The target is an EAL domain-containing protein from Frankiaceae.

Target sequence: MTAPSAAAGSPPDLTLVPALYAAFDDGSLRLHFQPEVDLRNGSVPGMEAHPRWQHPERGVLGPAEFMPIAAAAGLVHQVDQWVLRMAVTEARTWHRMAVGTPIRPPRLWVNVDGRQLASPAFVAEVDRLLSGRLLPAGAIGLEFSERDLGLAAPVVPRLLERLRGLGVAIAVESFGTWFGSLAMFDLLPLDLVKLDGVFLRATMRDLEGEAVVAAIARLAHQRRLTVVADGVDTARLAARVVELGCDRAIGPVFCPPVPVEDARMIALGRGRPDRWYRPPARTDDRMGEWVRAAGG

Starting minibinder: MTREEIIEEMEKEEKKFLKRYKKLSGTKNPEIRETLLKMTFYFMFAKIFQKLFDDEELQDVYIVFKFSLKELTKKLNELVAQ

Modelled complex:
Amino acid sequence: MTAPSAAAGSPPDLTLVPALYAAFDDGSLRLHFQPEVDLRNGSVPGMEAHPRWQHPERGVLGPAEFMPIAAAAGLVHQVDQWVLRMAVTEARTWHRMAVGTPIRPPRLWVNVDGRQLASPAFVAEVDRLLSGRLLPAGAIGLEFSERDLGLAAPVVPRLLERLRGLGVAIAVESFGTWFGSLAMFDLLPLDLVKLDGVFLRATMRDLEGEAVVAAIARLAHQRRLTVVADGVDTARLAARVVELGCDRAIGPVFCPPVPVEDARMIALGRGRPDRWYRPPARTDDRMGEWVRAAGG
Amino acid sequence: MTREEIIEEMEKEEKKFLKRYKKLSGTKNPEIRETLLKMTFYFMFAKIFQKLFDDEELQDVYIVFKFSLKELTKKLNELVAQ
């Protein structure tokens, strides 16, 4: 039995390295996008970019499958840069398409390896990509893992402040997978914390664990962070994370990662309401009103 | 709990950990080493929390502290027992 995707214990298949190396130039890399849903009103204030690799023999590989290969090949930074470049391009497309409408496109989140925060060159690259003045502040967000931020060099808070000075939102993601992170709510200039889905499911097995999630949410809110539940795959989990203080959620219960055509429809308020989580009819009006913003 | 009681409990647990760390620090098992590293950061950050969070906030910190320490200790025990 193979380990789950993204499991650290599965060795990467290094026979795929030559094809990954070629993928940056042969059109086999694509972005998919996953909506970040506001749990109060069903709107989509954000989306997360997910690279996909169309391998000629293996089919479509997600990040859990090919990022370990990229790491073994020393290509993580190249993937991150490719994803960031494509995400900025797509965000510009969303904002161009929204001209003349009341629609505010979602913030597009990009996952970045925290080792790039060791270098001011990364900040300069982000600045260059954004210099076209086609995007408002907050249109792009960067997500860094809890582990990477917990291990980061003393220069990291300053570099994050510079990124925010460029109008970039900053998130810690995979929160709950590396202990010691509560201090970062105060010490780092964060806008958003994403609670890891595996952490949530493992922790919320009983009232003690649910109290932990609620405590994290309260601490984050005291620092004006938005709290996002990641990996929400059931209606039960969706309802519980709302009650424990999560503001938004990402997960297949709402919408899987979708290709660019669908993402553009959602970004412009034209989503597919028959695919959204619908609240139970017997809950309060907030749950009954929680319909994705397709009508709005 | 009062702030003083929370701090006392955190210090008590750190002393237990440090004794255990000394016994295990020579291990070649990478999973044990990783768990010990996580626990070391855990206690280092607990001291920082006492400076950053007020008395009410420290109650929530303590809820997270107890749970995380319990889970890390359980993992360490399982790894050592194998």

Nothing here has been measured in an experiment: structures and effects on binding are all computed predictions.

## Position 45

Binder Phe45, on helix 2, rests against target Ala183. What happens when F45D trades the ring for a small acid?

The swap is expected to enhance affinity greatly, and this mutant becomes the running best. Asp45 keeps Ala183, reaches target Phe179 and hydrogen-bonds to Ser181. A carboxylate probably suits this spot, where a target loop enters a helix and offers hydrogen-bond donors.

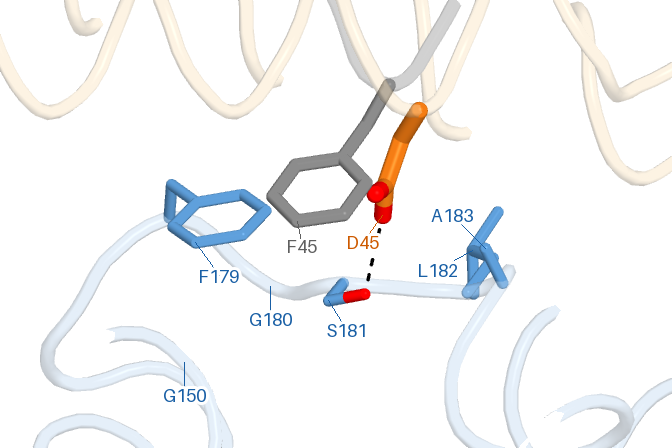
F45D, old side chain gray and new orange, with target residues including Phe179, Ser181 and Ala183 in blue. Dashes in these pictures mark polar contacts in a single prediction; some don't hold up in repeat predictions, and the text doesn't count them.

## Positions 52 and 67

Binder Leu52 touches target Ala183, Asp186 and Leu187, while Phe67, on binder helix 3, meets Thr203, Glu208 and Val212. How does L52R+F67Q fare?

This mutant is expected to reduce affinity. Arg52 forms a salt bridge with Asp186 but leaves Ala183, and Gln67 keeps only Val212. The lost nonpolar contact may outweigh the new charge pair, though neither swap can be blamed alone.

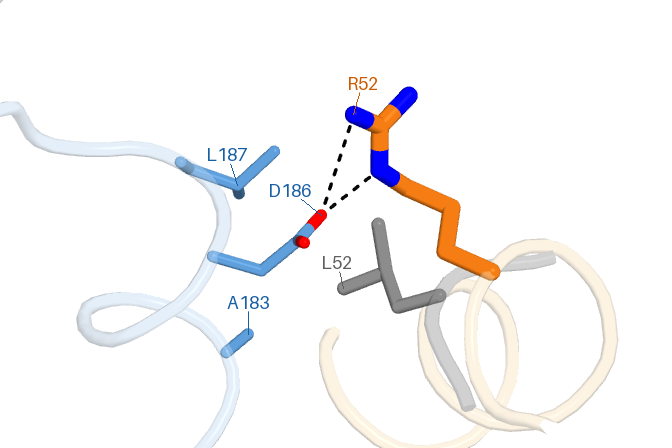
L52R beside target Ala183, Asp186 and Leu187.

## Positions 38 and 61

Binder Lys38 lies against target Trp178, and binder Val61 against Leu182 and Leu219. What would you predict for K38L+V61M?

A large reduction in affinity is expected. Leu38 still meets Trp178, while Met61 only grazes its leucines. These modest changes do not explain so large a drop.

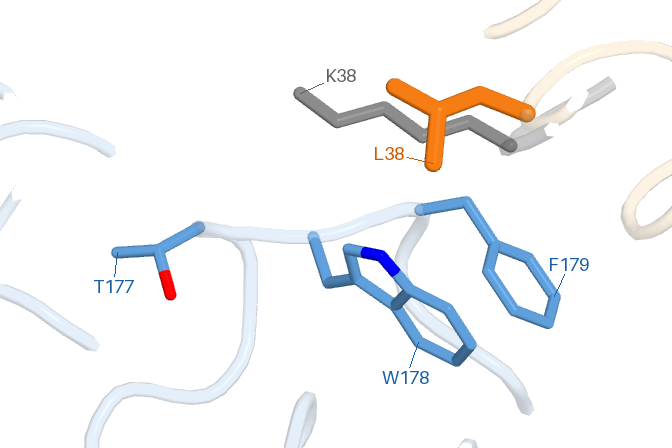
K38L beside target Thr177, Trp178 and Phe179.

## Positions 52 and 60

Binder Asp60 touches target Ala215 and Leu219 and forms a salt bridge with Arg218. What if it changes along with binder Leu52, the neighbor of Ala183, Asp186 and Leu187, in L52H+D60W?

Together they are expected to reduce affinity. His52 hydrogen-bonds to Asp186 but loses its nonpolar partners; Trp60 reaches target Met287 but cannot make the salt bridge. Either loss could be responsible.

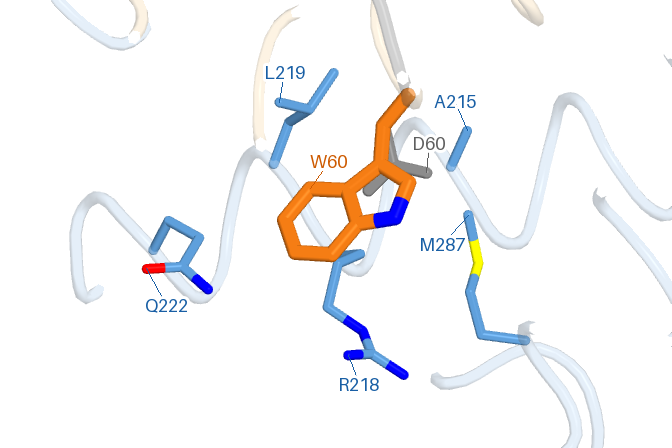
D60W near target Ala215, Arg218, Leu219 and Met287, with the old binder laid onto the new pose.

## Positions 67 and 75

Binder Phe67 sits against target Thr203, Glu208 and Val212, whereas binder Lys75 has no lasting partner on the target. What does F67W+K75R do?

It is expected to enhance affinity, and both swaps join the running best. Trp67 spreads across target Phe199, Ala202, Thr203, Gly209 and Val212, while Arg75 finds no steady contact. The broader ring is the likelier cause, although the swaps are not tested separately.

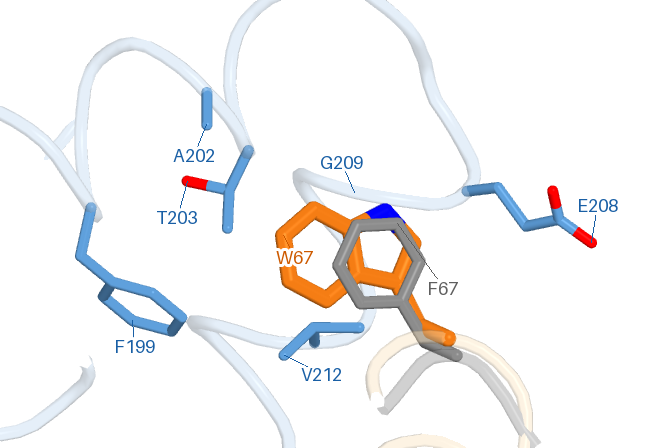
F67W among target Phe199, Ala202, Thr203, Gly209 and Val212.

## Positions 38 and 41

Binder Lys38 now hydrogen-bonds to the backbone of target Thr177 besides touching Trp178, and binder Phe41 contacts Leu151 and Phe179. How does the target take to K38W+F41Y?

The pair is expected to reduce affinity. Trp38 adds target Ala3 and Pro4 but gives up the hydrogen bond, and Tyr41 loses Leu151. Binder Glu34 and Leu37 also leave Trp178, suggesting that the added bulk unsettles this edge.

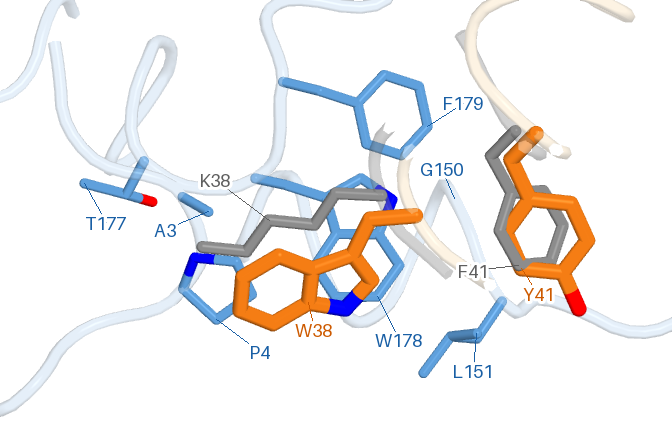
K38W+F41Y with target Ala3, Pro4, Leu151, Trp178 and Phe179.

## Positions 41 and 45

Binder Phe41 touches target Leu151 and Phe179, and binder Asp45 hydrogen-bonds to Ser181. Where does F41M+D45F lead?

Reduced affinity is expected. Met41 contacts target Leu151 and Trp178; Phe45 meets Gly180 and Ala183, without the hydrogen bond. Given the first mutant, removing the aspartate is the probable cause.

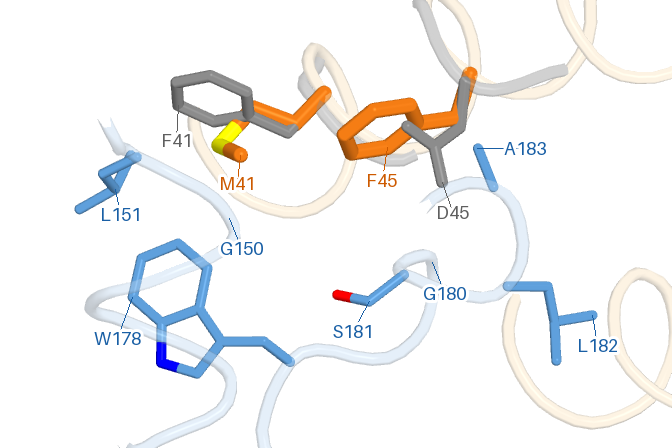
F41M+D45F with target Leu151, Trp178, Gly180, Ser181 and Ala183.

## Positions 42 and 49

Binder Tyr42 leans on target Phe179, and binder Phe49 on Leu182. What follows when Y42L+F49S removes both rings?

The mutant is expected to enhance affinity and becomes the running best. Both new side chains only brush the target. Binder Asp45, however, exchanges its hydrogen bond to Ser181 for bonds to the backbone of target Leu182 and Ala183, and binder Ile48 reaches Ala183. Less bulk may let helix 2 settle better, but neither swap can claim the credit alone.

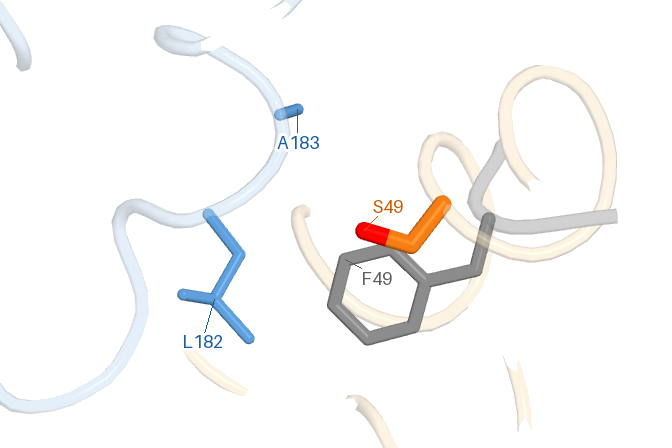
F49S beside target Leu182 and Ala183.

## Position 37

Binder Leu37 touches target Trp178. Does shortening it with L37A matter?

Affinity is expected to stay about the same, so the running best keeps leucine. Ala37 still reaches Trp178, which suggests that the longer side chain adds little.

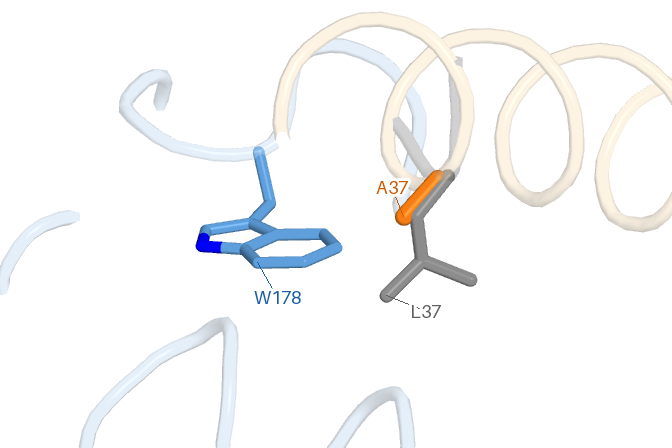
L37A beside target Trp178.

## Positions 41 and 67

Binder Phe41 now meets target Leu151 and Trp178, while binder Trp67 covers a patch including Phe179, Phe199, Thr203 and Val212. What about F41H+W67Y?

No clear change in affinity is expected, and neither swap is kept. His41 retains Leu151, and Tyr67 only Thr203 and Val212. The contacts do not explain why this smaller footprint costs so little.

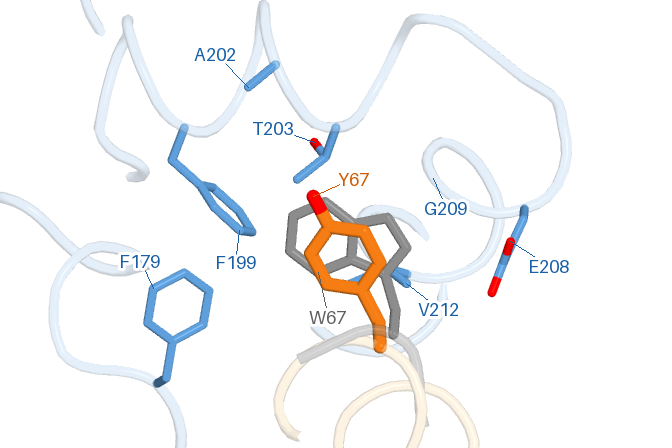
W67Y among target Phe179, Phe199, Thr203 and Val212.

## Positions 57 and 70

Binder Glu57 forms a salt bridge with target Arg223, as binder Lys70 does with Glu208. What comes of removing both charges with E57M+K70L?

Predicted affinity holds roughly steady, and the running best stands. Both bridges disappear, though Met57 keeps contact with target Leu219 and Gln222. Perhaps competition from water leaves these charge pairs worth little.

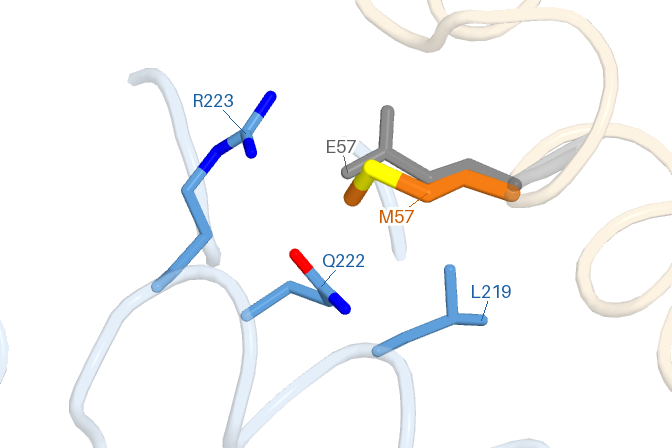
E57M beside target Leu219, Gln222 and Arg223.

## Position 41

Binder Phe41 lies against target Leu151 and Trp178. How does the larger ring of F41W compare?

It is expected to leave affinity much as it is, and is not carried forward. Trp41 keeps both partners and adds target Gly150, so there seems to be room here but little reward for filling it.

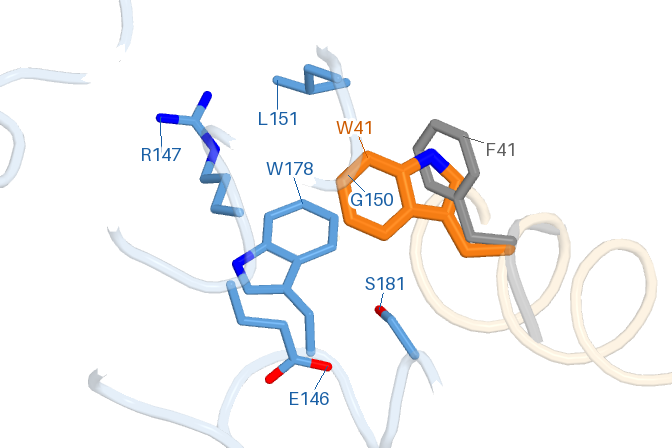
F41W near target Gly150, Leu151 and Trp178.

## Position 38

Binder Lys38 touches target Trp178 and bonds to the Thr177 backbone. What does K38L do by itself?

Expected affinity hardly moves, and lysine stays. Leu38 loses the hydrogen bond but still lies against Trp178, so that bond appears dispensable.

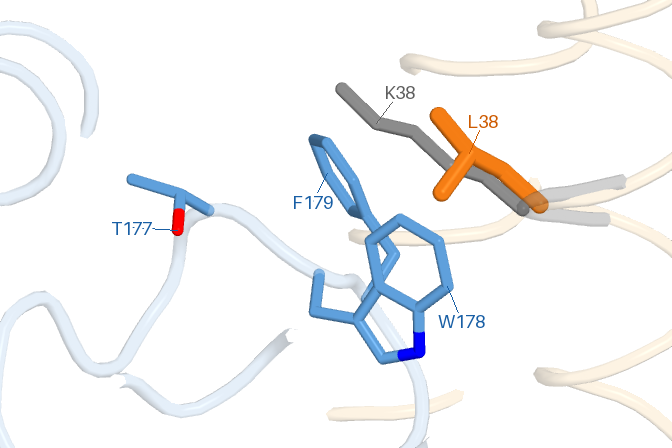
K38L with target Thr177, Trp178 and Phe179.

## Positions 41 and 61

Binder Phe41 contacts target Leu151 and Trp178, and binder Val61 contacts Leu182 and Leu219. Where would you place F41V+V61M?

It is about level with the running best in predicted affinity and is set aside. Val41 keeps Trp178, and Met61 keeps Leu182. Both K38L and V61M are thus tolerated in other mutants, so their earlier large penalty may depend on their pairing or on the surrounding sequence.

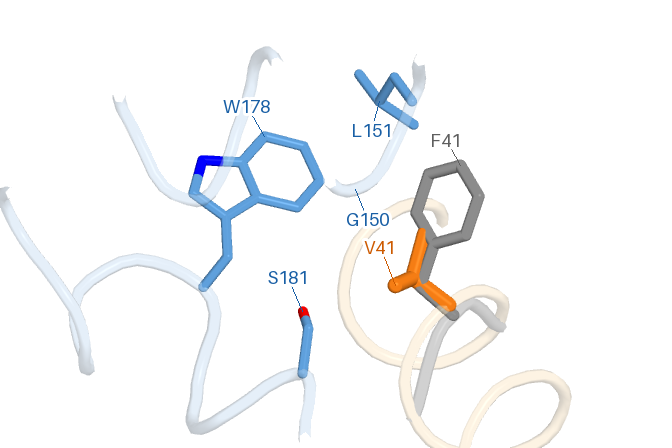
F41V near target Gly150, Leu151 and Trp178.

## Position 70

Binder Lys70 pairs with target Glu208. What changes with K70Y?

Affinity is expected to be essentially unchanged, and the swap is not adopted. Tyr70 has no steady target contact, and binder Trp67 also loses Glu208, again suggesting that this salt bridge contributes little.

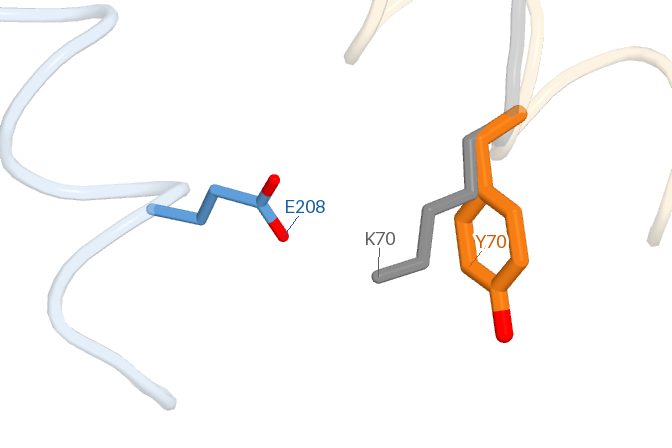
K70Y beside target Glu208.

## What the target wants

The best design overall carries Y42L+F45D+F49S+F67W+K75R, which together are expected to enhance affinity greatly over the start.

Its sequence: MTREEIIEEMEKEEKKFLKRYKKLSGTKNPEIRETLLKMTFLFMDAKISQKLFDDEELQDVYIVFKWSLKELTKRLNELVAQ

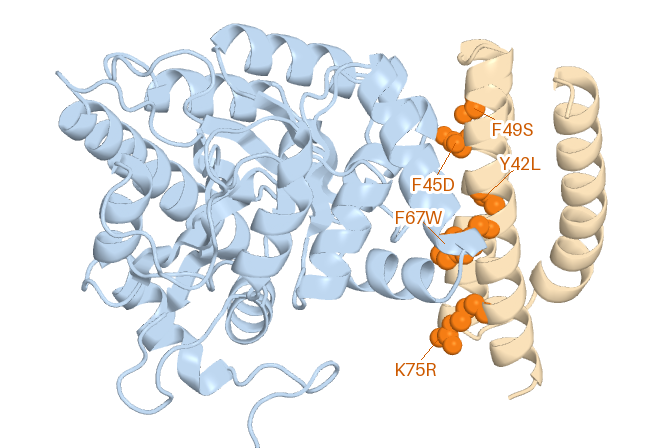
The final complex, target pale blue and binder pale orange, with side chains that differ from the start as orange spheres.

The predictions most clearly favor aspartate at binder position 45, where it accepts hydrogen bonds from the backbone of target Leu182 and Ala183. Nearby, they prefer the smaller pair Leu42 and Ser49 to aromatic rings.

Much of the remaining modelled interface is nonpolar. Binder Leu52 meets target Ala183 and Leu187, while binder Phe53, Val61, Ile63 and Val64 line the surface around target Leu182, Val212 and Leu219. Binder position 67 appears to want an aromatic ring, with tryptophan retained and tyrosine tolerated. Positions 37, 38, 41, 57 and 70 each accept some change without a predicted gain.

The predictions argue against phenylalanine at 45, and against K38W+F41Y and K38L+V61M in the settings tried. They also favor keeping Leu52 nonpolar and Asp60 acidic opposite target Arg218, and avoiding glutamine at 67, though that advice rests on paired swaps.